Q: What surface of the target does this binder cover?

A: A mostly helical patch on the bacterial ribonuclease VapC, where alanines, leucines and a valine lie among charged and polar residues.

Q: Here is the target: MPGTLVDANVWIAAVFTTHPCHRRARTALQKATPAAPAVFCRSTQQSFLRLASTPALLKAYGAEGVSNRDALVALDALLALPQVCEREEPPGLVAQWRRLAARETASLKVWMDAYLTAFAINSGLRLVTLDHDFKSYEAHGLELVLLNP

And here is the starting 77-residue minibinder: RRARAFKSLAIAVFVVSQFVPDGTSREEIEEAFERAFERVIERQGASEEEKRELRKFLKRLVERYLDERYKKRERKQ

Here is the predicted structure of the unmutated complex.
Amino acid sequence: MPGTLVDANVWIAAVFTTHPCHRRARTALQKATPAAPAVFCRSTQQSFLRLASTPALLKAYGAEGVSNRDALVALDALLALPQVCEREEPPGLVAQWRRLAARETASLKVWMDAYLTAFAINSGLRLVTLDHDFKSYEAHGLELVLLNP
Amino acid sequence: RRARAFKSLAIAVFVVSQFVPDGTSREEIEEAFERAFERVIERQGASEEEKRELRKFLKRLVERYLDERYKKRERKQ
Repeated sequence: MPGTLVDANVWIAAVFTTHPCHRRARTALQKATPAAPAVFCRSTQQSFLRLASTPALLKAYGAEGVSNRDALVALDALLALPQVCEREEPPGLVAQWRRLAARETASLKVWMDAYLTAFAINSGLRLVTLDHDFKSYEAHGLELVLLNP
Repeated sequence: RRARAFKSLAIAVFVVSQFVPDGTSREEIEEAFERAFERVIERQGASEEEKRELRKFLKRLVERYLDERYKKRERKQ
């Protein structure tokens, strides 16, 4: 029943056929339906666009020549799929995000990880990702699908 | 500029093709490509003449995709 918030690294793996996790990402996203969609939020759209327009990444995947305009086209094509949708920030997001991110250490990465976790929890979505760092958020109620164990 | 619009369609077709499950009907595939066309081309600001040319190009890309998907050594209905 629940949809799935899809981390940008999964979107990237699904779009670039030479990505090591391409098949796993494709298979996971092909399970989505209009009733249980693969979800973008604004932040994952931003992350997708940044990654899809990163020259070193494009070179690695044999996609040199992809421009910012091309990355926007790819995003628009994904959003045109009936099983893909975008969702706005859910109620209570800021409080949940700050609670998850308020660590005693300095960590740049925690801000986005906590944000996506809070988004998924408060939206009633699962999160699918390649990033093992999300495992620690399961104790806080995150329903995690980890594609790269 | 004109090359940019054709490149945009090629990208859209490629992206959509990555998410077509096995068993998806030809009709559903064509509808998916048409939805991608509308979303992508609408944002380009193309004239009606340009849209007509781009639709011809889309049709060729979709036909090529369907031919590759349903080659004689591929499954059939």

How is each mutant judged?

A: Against the reference, the best design so far. All structures and effects on binding are computed predictions, not measurements.

Q: Binder Val15, in helix 1, rests against target Ala74, Ala77 and Leu78. Does glutamate in place of Val15 make a better binder?

A: No, it is predicted to make a far worse one. The mutant cannot be placed reliably on the target, probably because burying a charge against this nonpolar patch is costly.

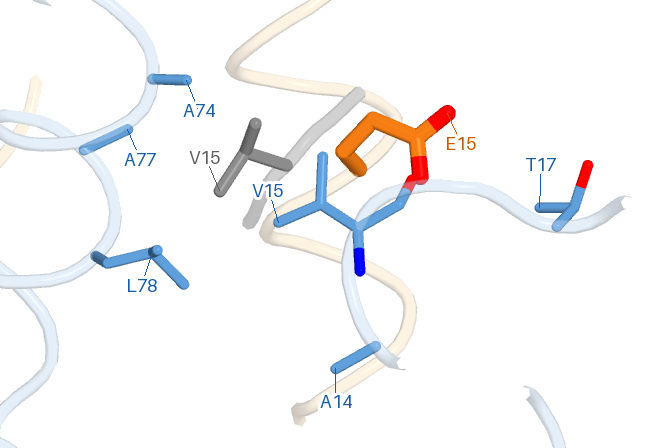
Glutamate (orange) in place of binder Val15 (gray), with target residues including Ala74, Ala77 and Leu78 in blue. Only one of the repeated predictions is pictured each time, with dashes for its possible hydrogen bonds; the text counts only contacts that most of the models share.

Q: Evaluate leucine in place of Phe19, a helix 1 residue touching target Ala14, Leu29, Leu78 and Leu81.

A: Predicted affinity increases, and this becomes the reference. Leu19 keeps the three target leucines, loses Ala14 and adds a backbone hydrogen bond to Gln83. The smaller hydrophobic side chain may let the helix end settle better.

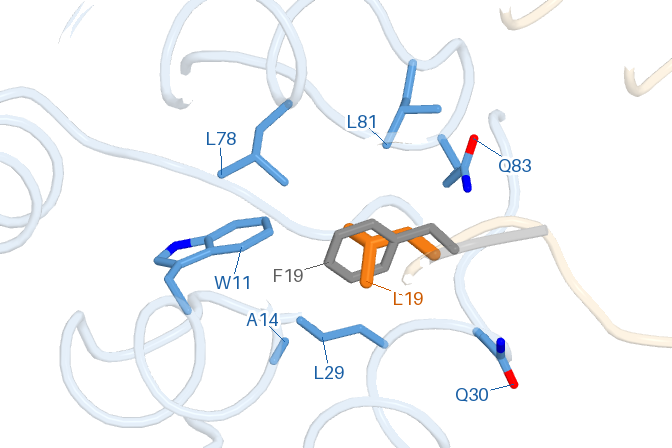
Leucine in place of binder Phe19, near target Leu29, Leu78, Leu81 and Gln83.

Q: Neighboring Gln18 hydrogen-bonds to target His22 and has a backbone bond to Gln30. Tell me whether aspartate in place of Gln18 tends to improve or spoil binding.

A: It tends to improve predicted binding, and is carried forward. Asp18 keeps the Gln30 bond and trades His22 for a salt bridge and backbone bond to target Arg26. Binder Leu19 gains target Ala14 and Arg26, while contacts with Ala74 and Leu78 thin out. Charge pairing is the likely benefit.

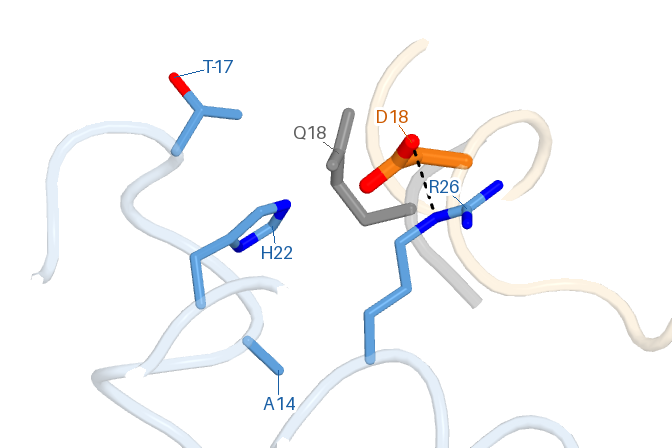
Aspartate in place of binder Gln18, near target His22 and Arg26.

Q: Binder Val62, in helix 3, has no lasting target contact. True or false: leucine in place of Val62 strengthens binding.

A: False; modelled binding is essentially unchanged, so valine stays. Despite small packing gains elsewhere, leucine also lies away from the target, which probably explains this.

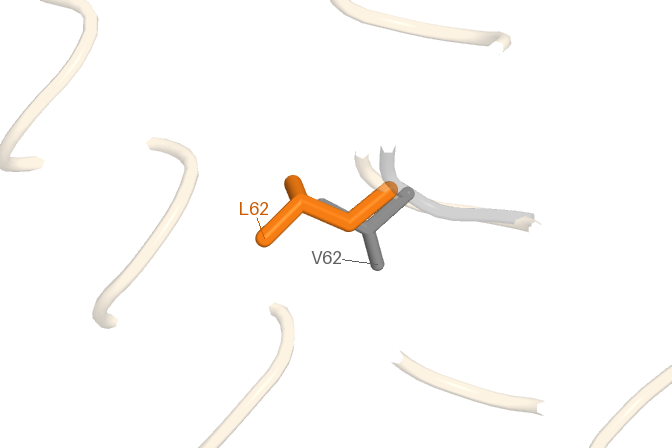
Leucine in place of binder Val62, with no target residue close enough to show.

Q: Binder Arg35, in helix 2, leans on target Ala80 and hydrogen-bonds to its backbone. Does leucine in place of Arg35 make a better binder?

A: No, a far worse one, by prediction. Leucine still touches Ala80, but its side chain cannot donate the hydrogen bond, which appears important.

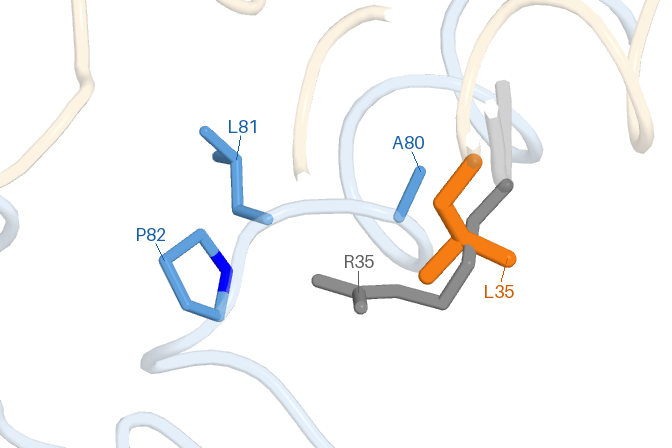
Leucine in place of binder Arg35, near target Ala80, Leu81 and Pro82.

Q: Binder loop residue Val20 touches target Pro82 and has a backbone bond to Gln30; Ala36, in helix 2, grazes target Ala80. Evaluate methionine in place of Val20 together with valine in place of Ala36.

A: Computed affinity increases, and both mutations join the reference. Met20 keeps those contacts and reaches target Leu81, Val36 still only grazes Ala80, and binder Val16 gains target Ala77. Fuller hydrophobic packing may help, but neither mutation can be credited alone.

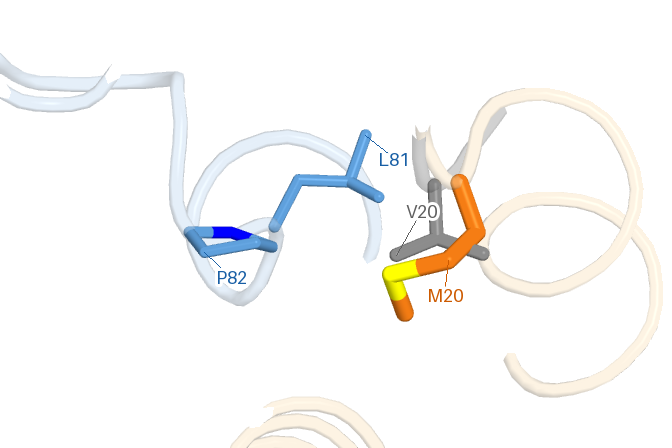
Methionine in place of binder Val20, near target Leu81 and Pro82.

Q: Binder Val16, in helix 1, meets target Ala77 and Leu81; Glu28, in helix 2, has no stable target partner. Do leucine in place of Val16 and glutamine in place of Glu28 together improve or spoil binding?

A: They tend to spoil it in the prediction. Leu16 adds target Ala80, Gln28 stays unengaged, and binder Arg39 loses target Leu79. Leucine may crowd the interface, though this pair cannot establish that.

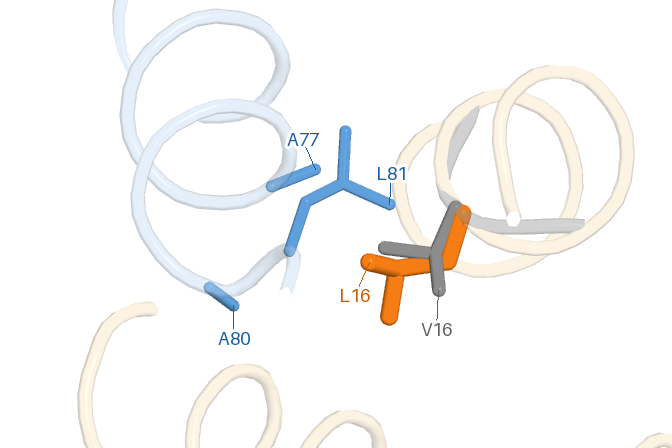
Leucine in place of binder Val16, near target Ala77, Ala80 and Leu81.

Q: Binder Ala12, in helix 1, brushes target Val73 and Ala77. True or false: valine in place of Ala12 strengthens binding.

A: False; predicted binding gets much weaker. Valine brushes the same residues, while contacts elsewhere come and go. A branched side chain may shift the helix, and valine suits helices less than alanine does.

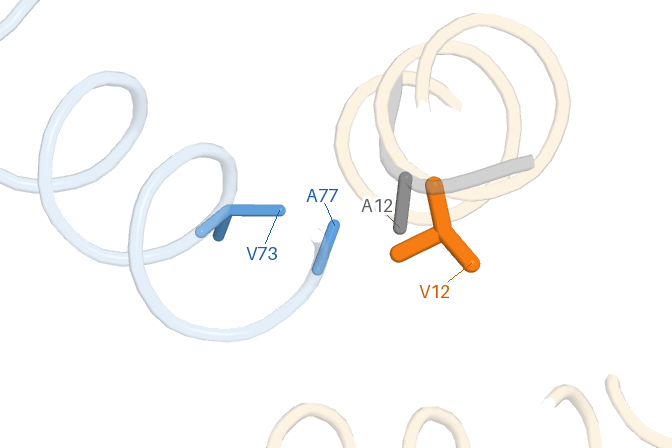
Valine in place of binder Ala12, near target Val73 and Ala77.

Q: Binder Phe14, in helix 1, lies against target Thr17, and binder Val36 skims Ala80. Does tyrosine in place of Phe14, with isoleucine in place of Val36, make a better binder?

A: No, it is expected to be far worse. Tyr14 only skims target Val15 and Thr17, and Ile36 skims Ala80. Binder Met20 and Pro21 both lose target Gln30, suggesting that added bulk at one or both sites displaces the loop.

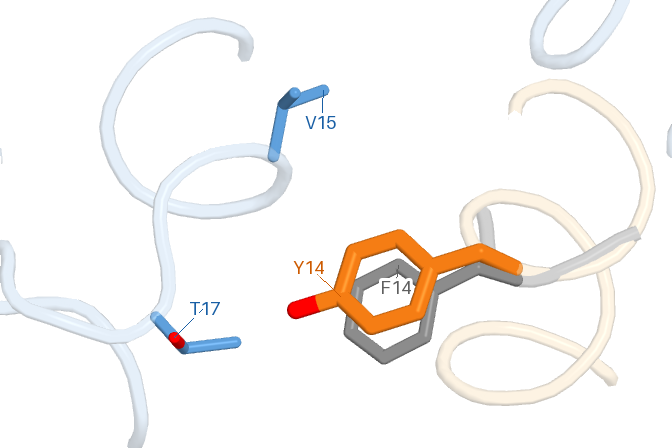
Tyrosine in place of binder Phe14, near target Val15 and Thr17.

Q: Evaluate leucine in place of Pro21, which sits in that loop against target Gln30 and Gln83.

A: Predicted affinity decreases sharply. Leucine keeps only Gln30, and the salt bridge to target Asp76 passes from binder Arg39 to Arg43. Proline's rigidity probably helps shape the loop.

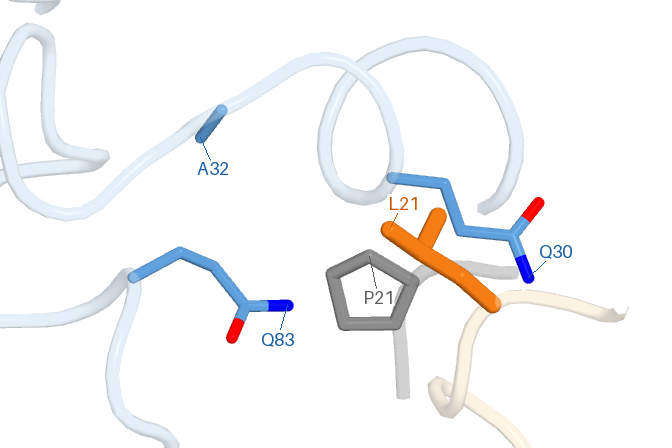
Leucine in place of binder Pro21, near target Gln30, Ala32 and Gln83.

Q: Binder Glu28 makes no regular target contact. Does glutamine in place of Glu28, alone, tend to improve or spoil binding?

A: It seems to do neither in the prediction, and is not kept. Glutamine just reaches target Pro34. This points to Leu16 as the problem in the earlier pair.

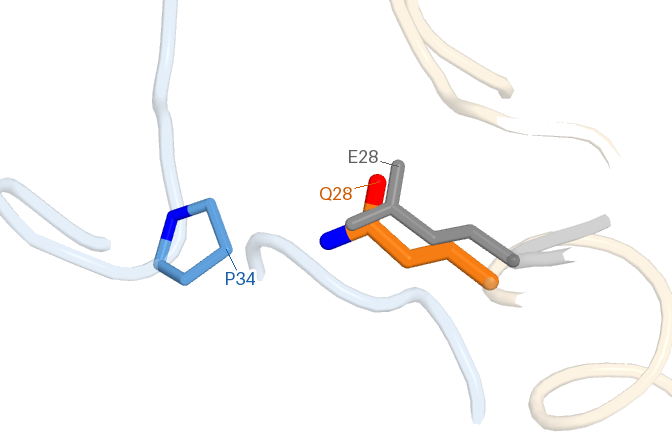
Glutamine in place of binder Glu28, near target Pro34.

Q: Binder Glu34, in helix 2, also lacks a steady target partner. True or false: alanine in place of Glu34 strengthens binding.

A: False; computed binding is about the same, and the reference stands. Alanine makes no lasting contact either, so the interface likely depends little on this side chain.

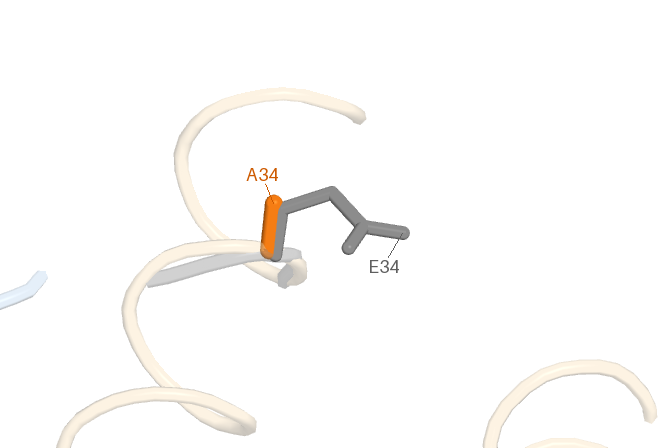
Alanine in place of binder Glu34, with no target residue near enough to draw.

Q: Binder Phe14 contacts target Thr17, while Ala32, in helix 2, lightly touches target Ala80 and Pro82. Does tyrosine in place of Phe14, with threonine in place of Ala32, make a better binder?

A: No, it is predicted to be no different, and neither is kept. Thr32 sits more snugly against both partners, Tyr14 loosens on Thr17, and binder Pro21 loses target Gln30. Ile36 now looks the likelier culprit in the earlier tyrosine mutant, although effects could be cancelling here.

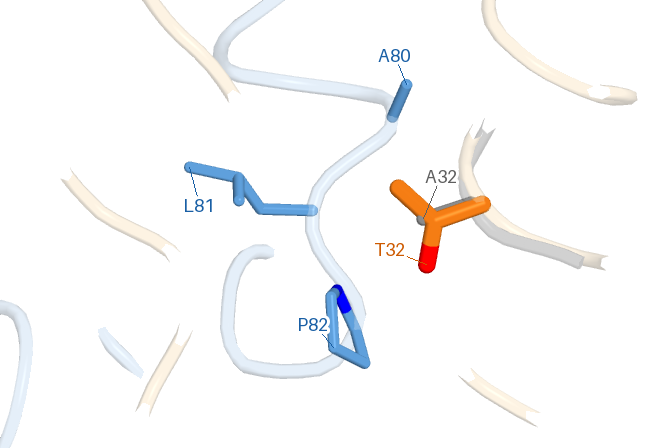
Threonine in place of binder Ala32, near target Ala80, Leu81 and Pro82.

Q: Binder Val15 now rests on target Ala77 and Leu78, and binder Pro21 on Gln30 and Gln83. Evaluate tryptophan in place of Val15 with serine in place of Pro21.

A: Modelled affinity falls steeply, and no dependable bound arrangement emerges. Tryptophan may be too large and serine may slacken the loop, but their effects cannot be separated.

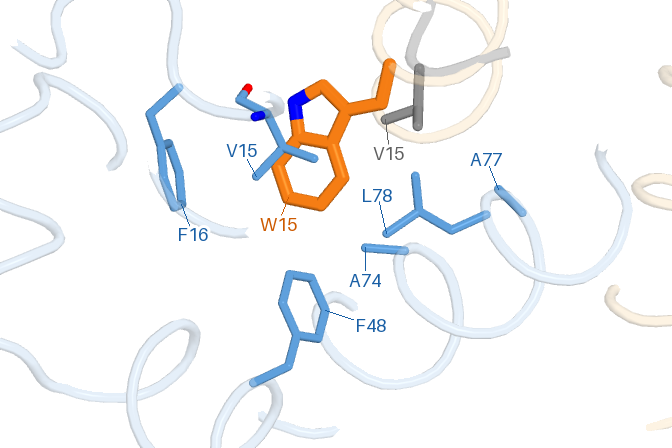
Tryptophan in place of binder Val15, near target Phe48, Ala74, Ala77 and Leu78.

Q: In the current reference, binder Asp18 bonds to target His22, Arg26 and Gln30. Does glutamine in place of Asp18 tend to improve or spoil binding?

A: It is predicted to spoil it badly. Glutamine keeps His22 and Gln30 but merely touches Arg26, and binder Leu19 loses target Ala14, Arg26 and Gln83. The reversal supports the idea that the salt bridge anchors this helix end.

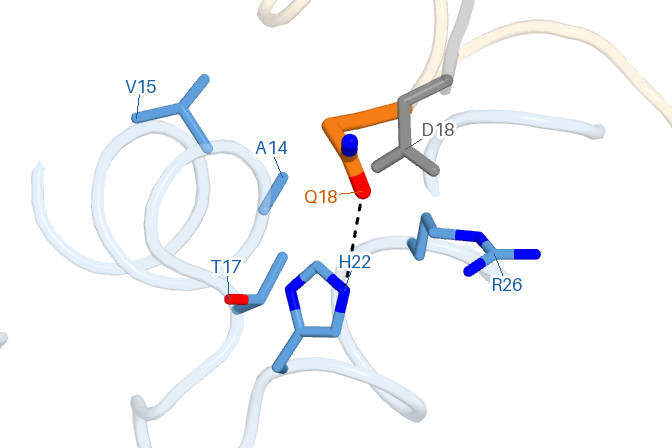
Glutamine in place of binder Asp18, near target His22 and Arg26.

Q: Binder Ala32 has only glancing contact with target Ala80 and Pro82. True or false: phenylalanine in place of Ala32 strengthens binding.

A: False; expected binding is far weaker. The ring presses on target Ala80, Leu81 and Pro82, but binder Met20 loses Pro82, Leu19 loses Ala14, and Asp18 loses its backbone bond to Arg26. Since threonine seems tolerated, the larger ring probably pushes these binder residues aside.

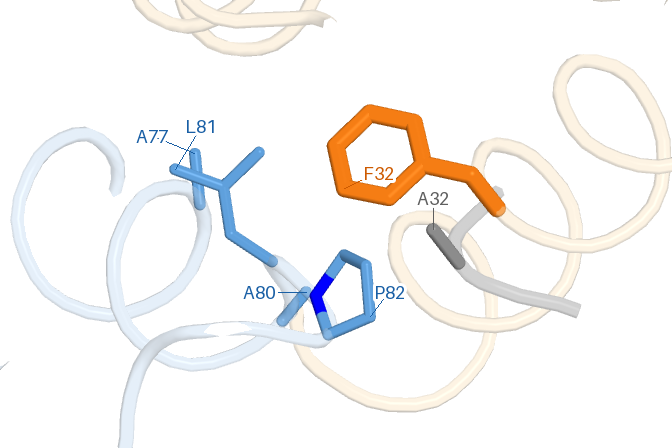
Phenylalanine in place of binder Ala32, near target Ala80, Leu81 and Pro82.

Q: Which design is best overall?

A: The one carrying Asp18, Leu19, Met20 and Val36. It is predicted to bind far better than the start, with a confidently modelled interface.

Its sequence is: RRARAFKSLAIAVFVVSDLMPDGTSREEIEEAFERVFERVIERQGASEEEKRELRKFLKRLVERYLDERYKKRERKQ

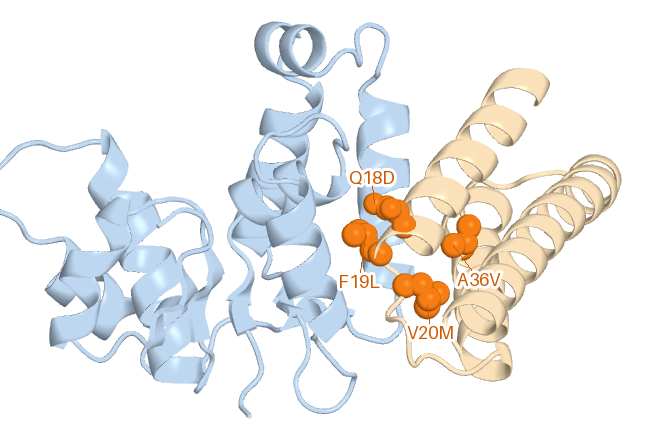
The final complex, with the target pale blue, the binder pale orange and side chains that differ from the start as orange spheres.

Q: What does this target want from a binder?

A: The predictions favor modestly sized hydrophobic residues on helix 1: Val15, Val16 and Leu19 cover target Leu29, Ala77, Leu78 and Leu81. They also favor a negative charge at binder position 18 facing target Arg26, proline at 21, and arginine at 35 bonding to the backbone of target Ala80. Binder Met20 and Val36 are favored as a pair. Binder Lys7 and Arg39 form modelled salt bridges with target Asp70 and Asp76, though no mutant tests them.

Changes at binder positions 28, 34 and 62 make little predicted difference. The predictions argue against glutamate at 15, losing the charge at 18, leucine at 21 or 35, a large ring at 32, and extra bulk at 12 and probably at 16 and beyond valine at 36.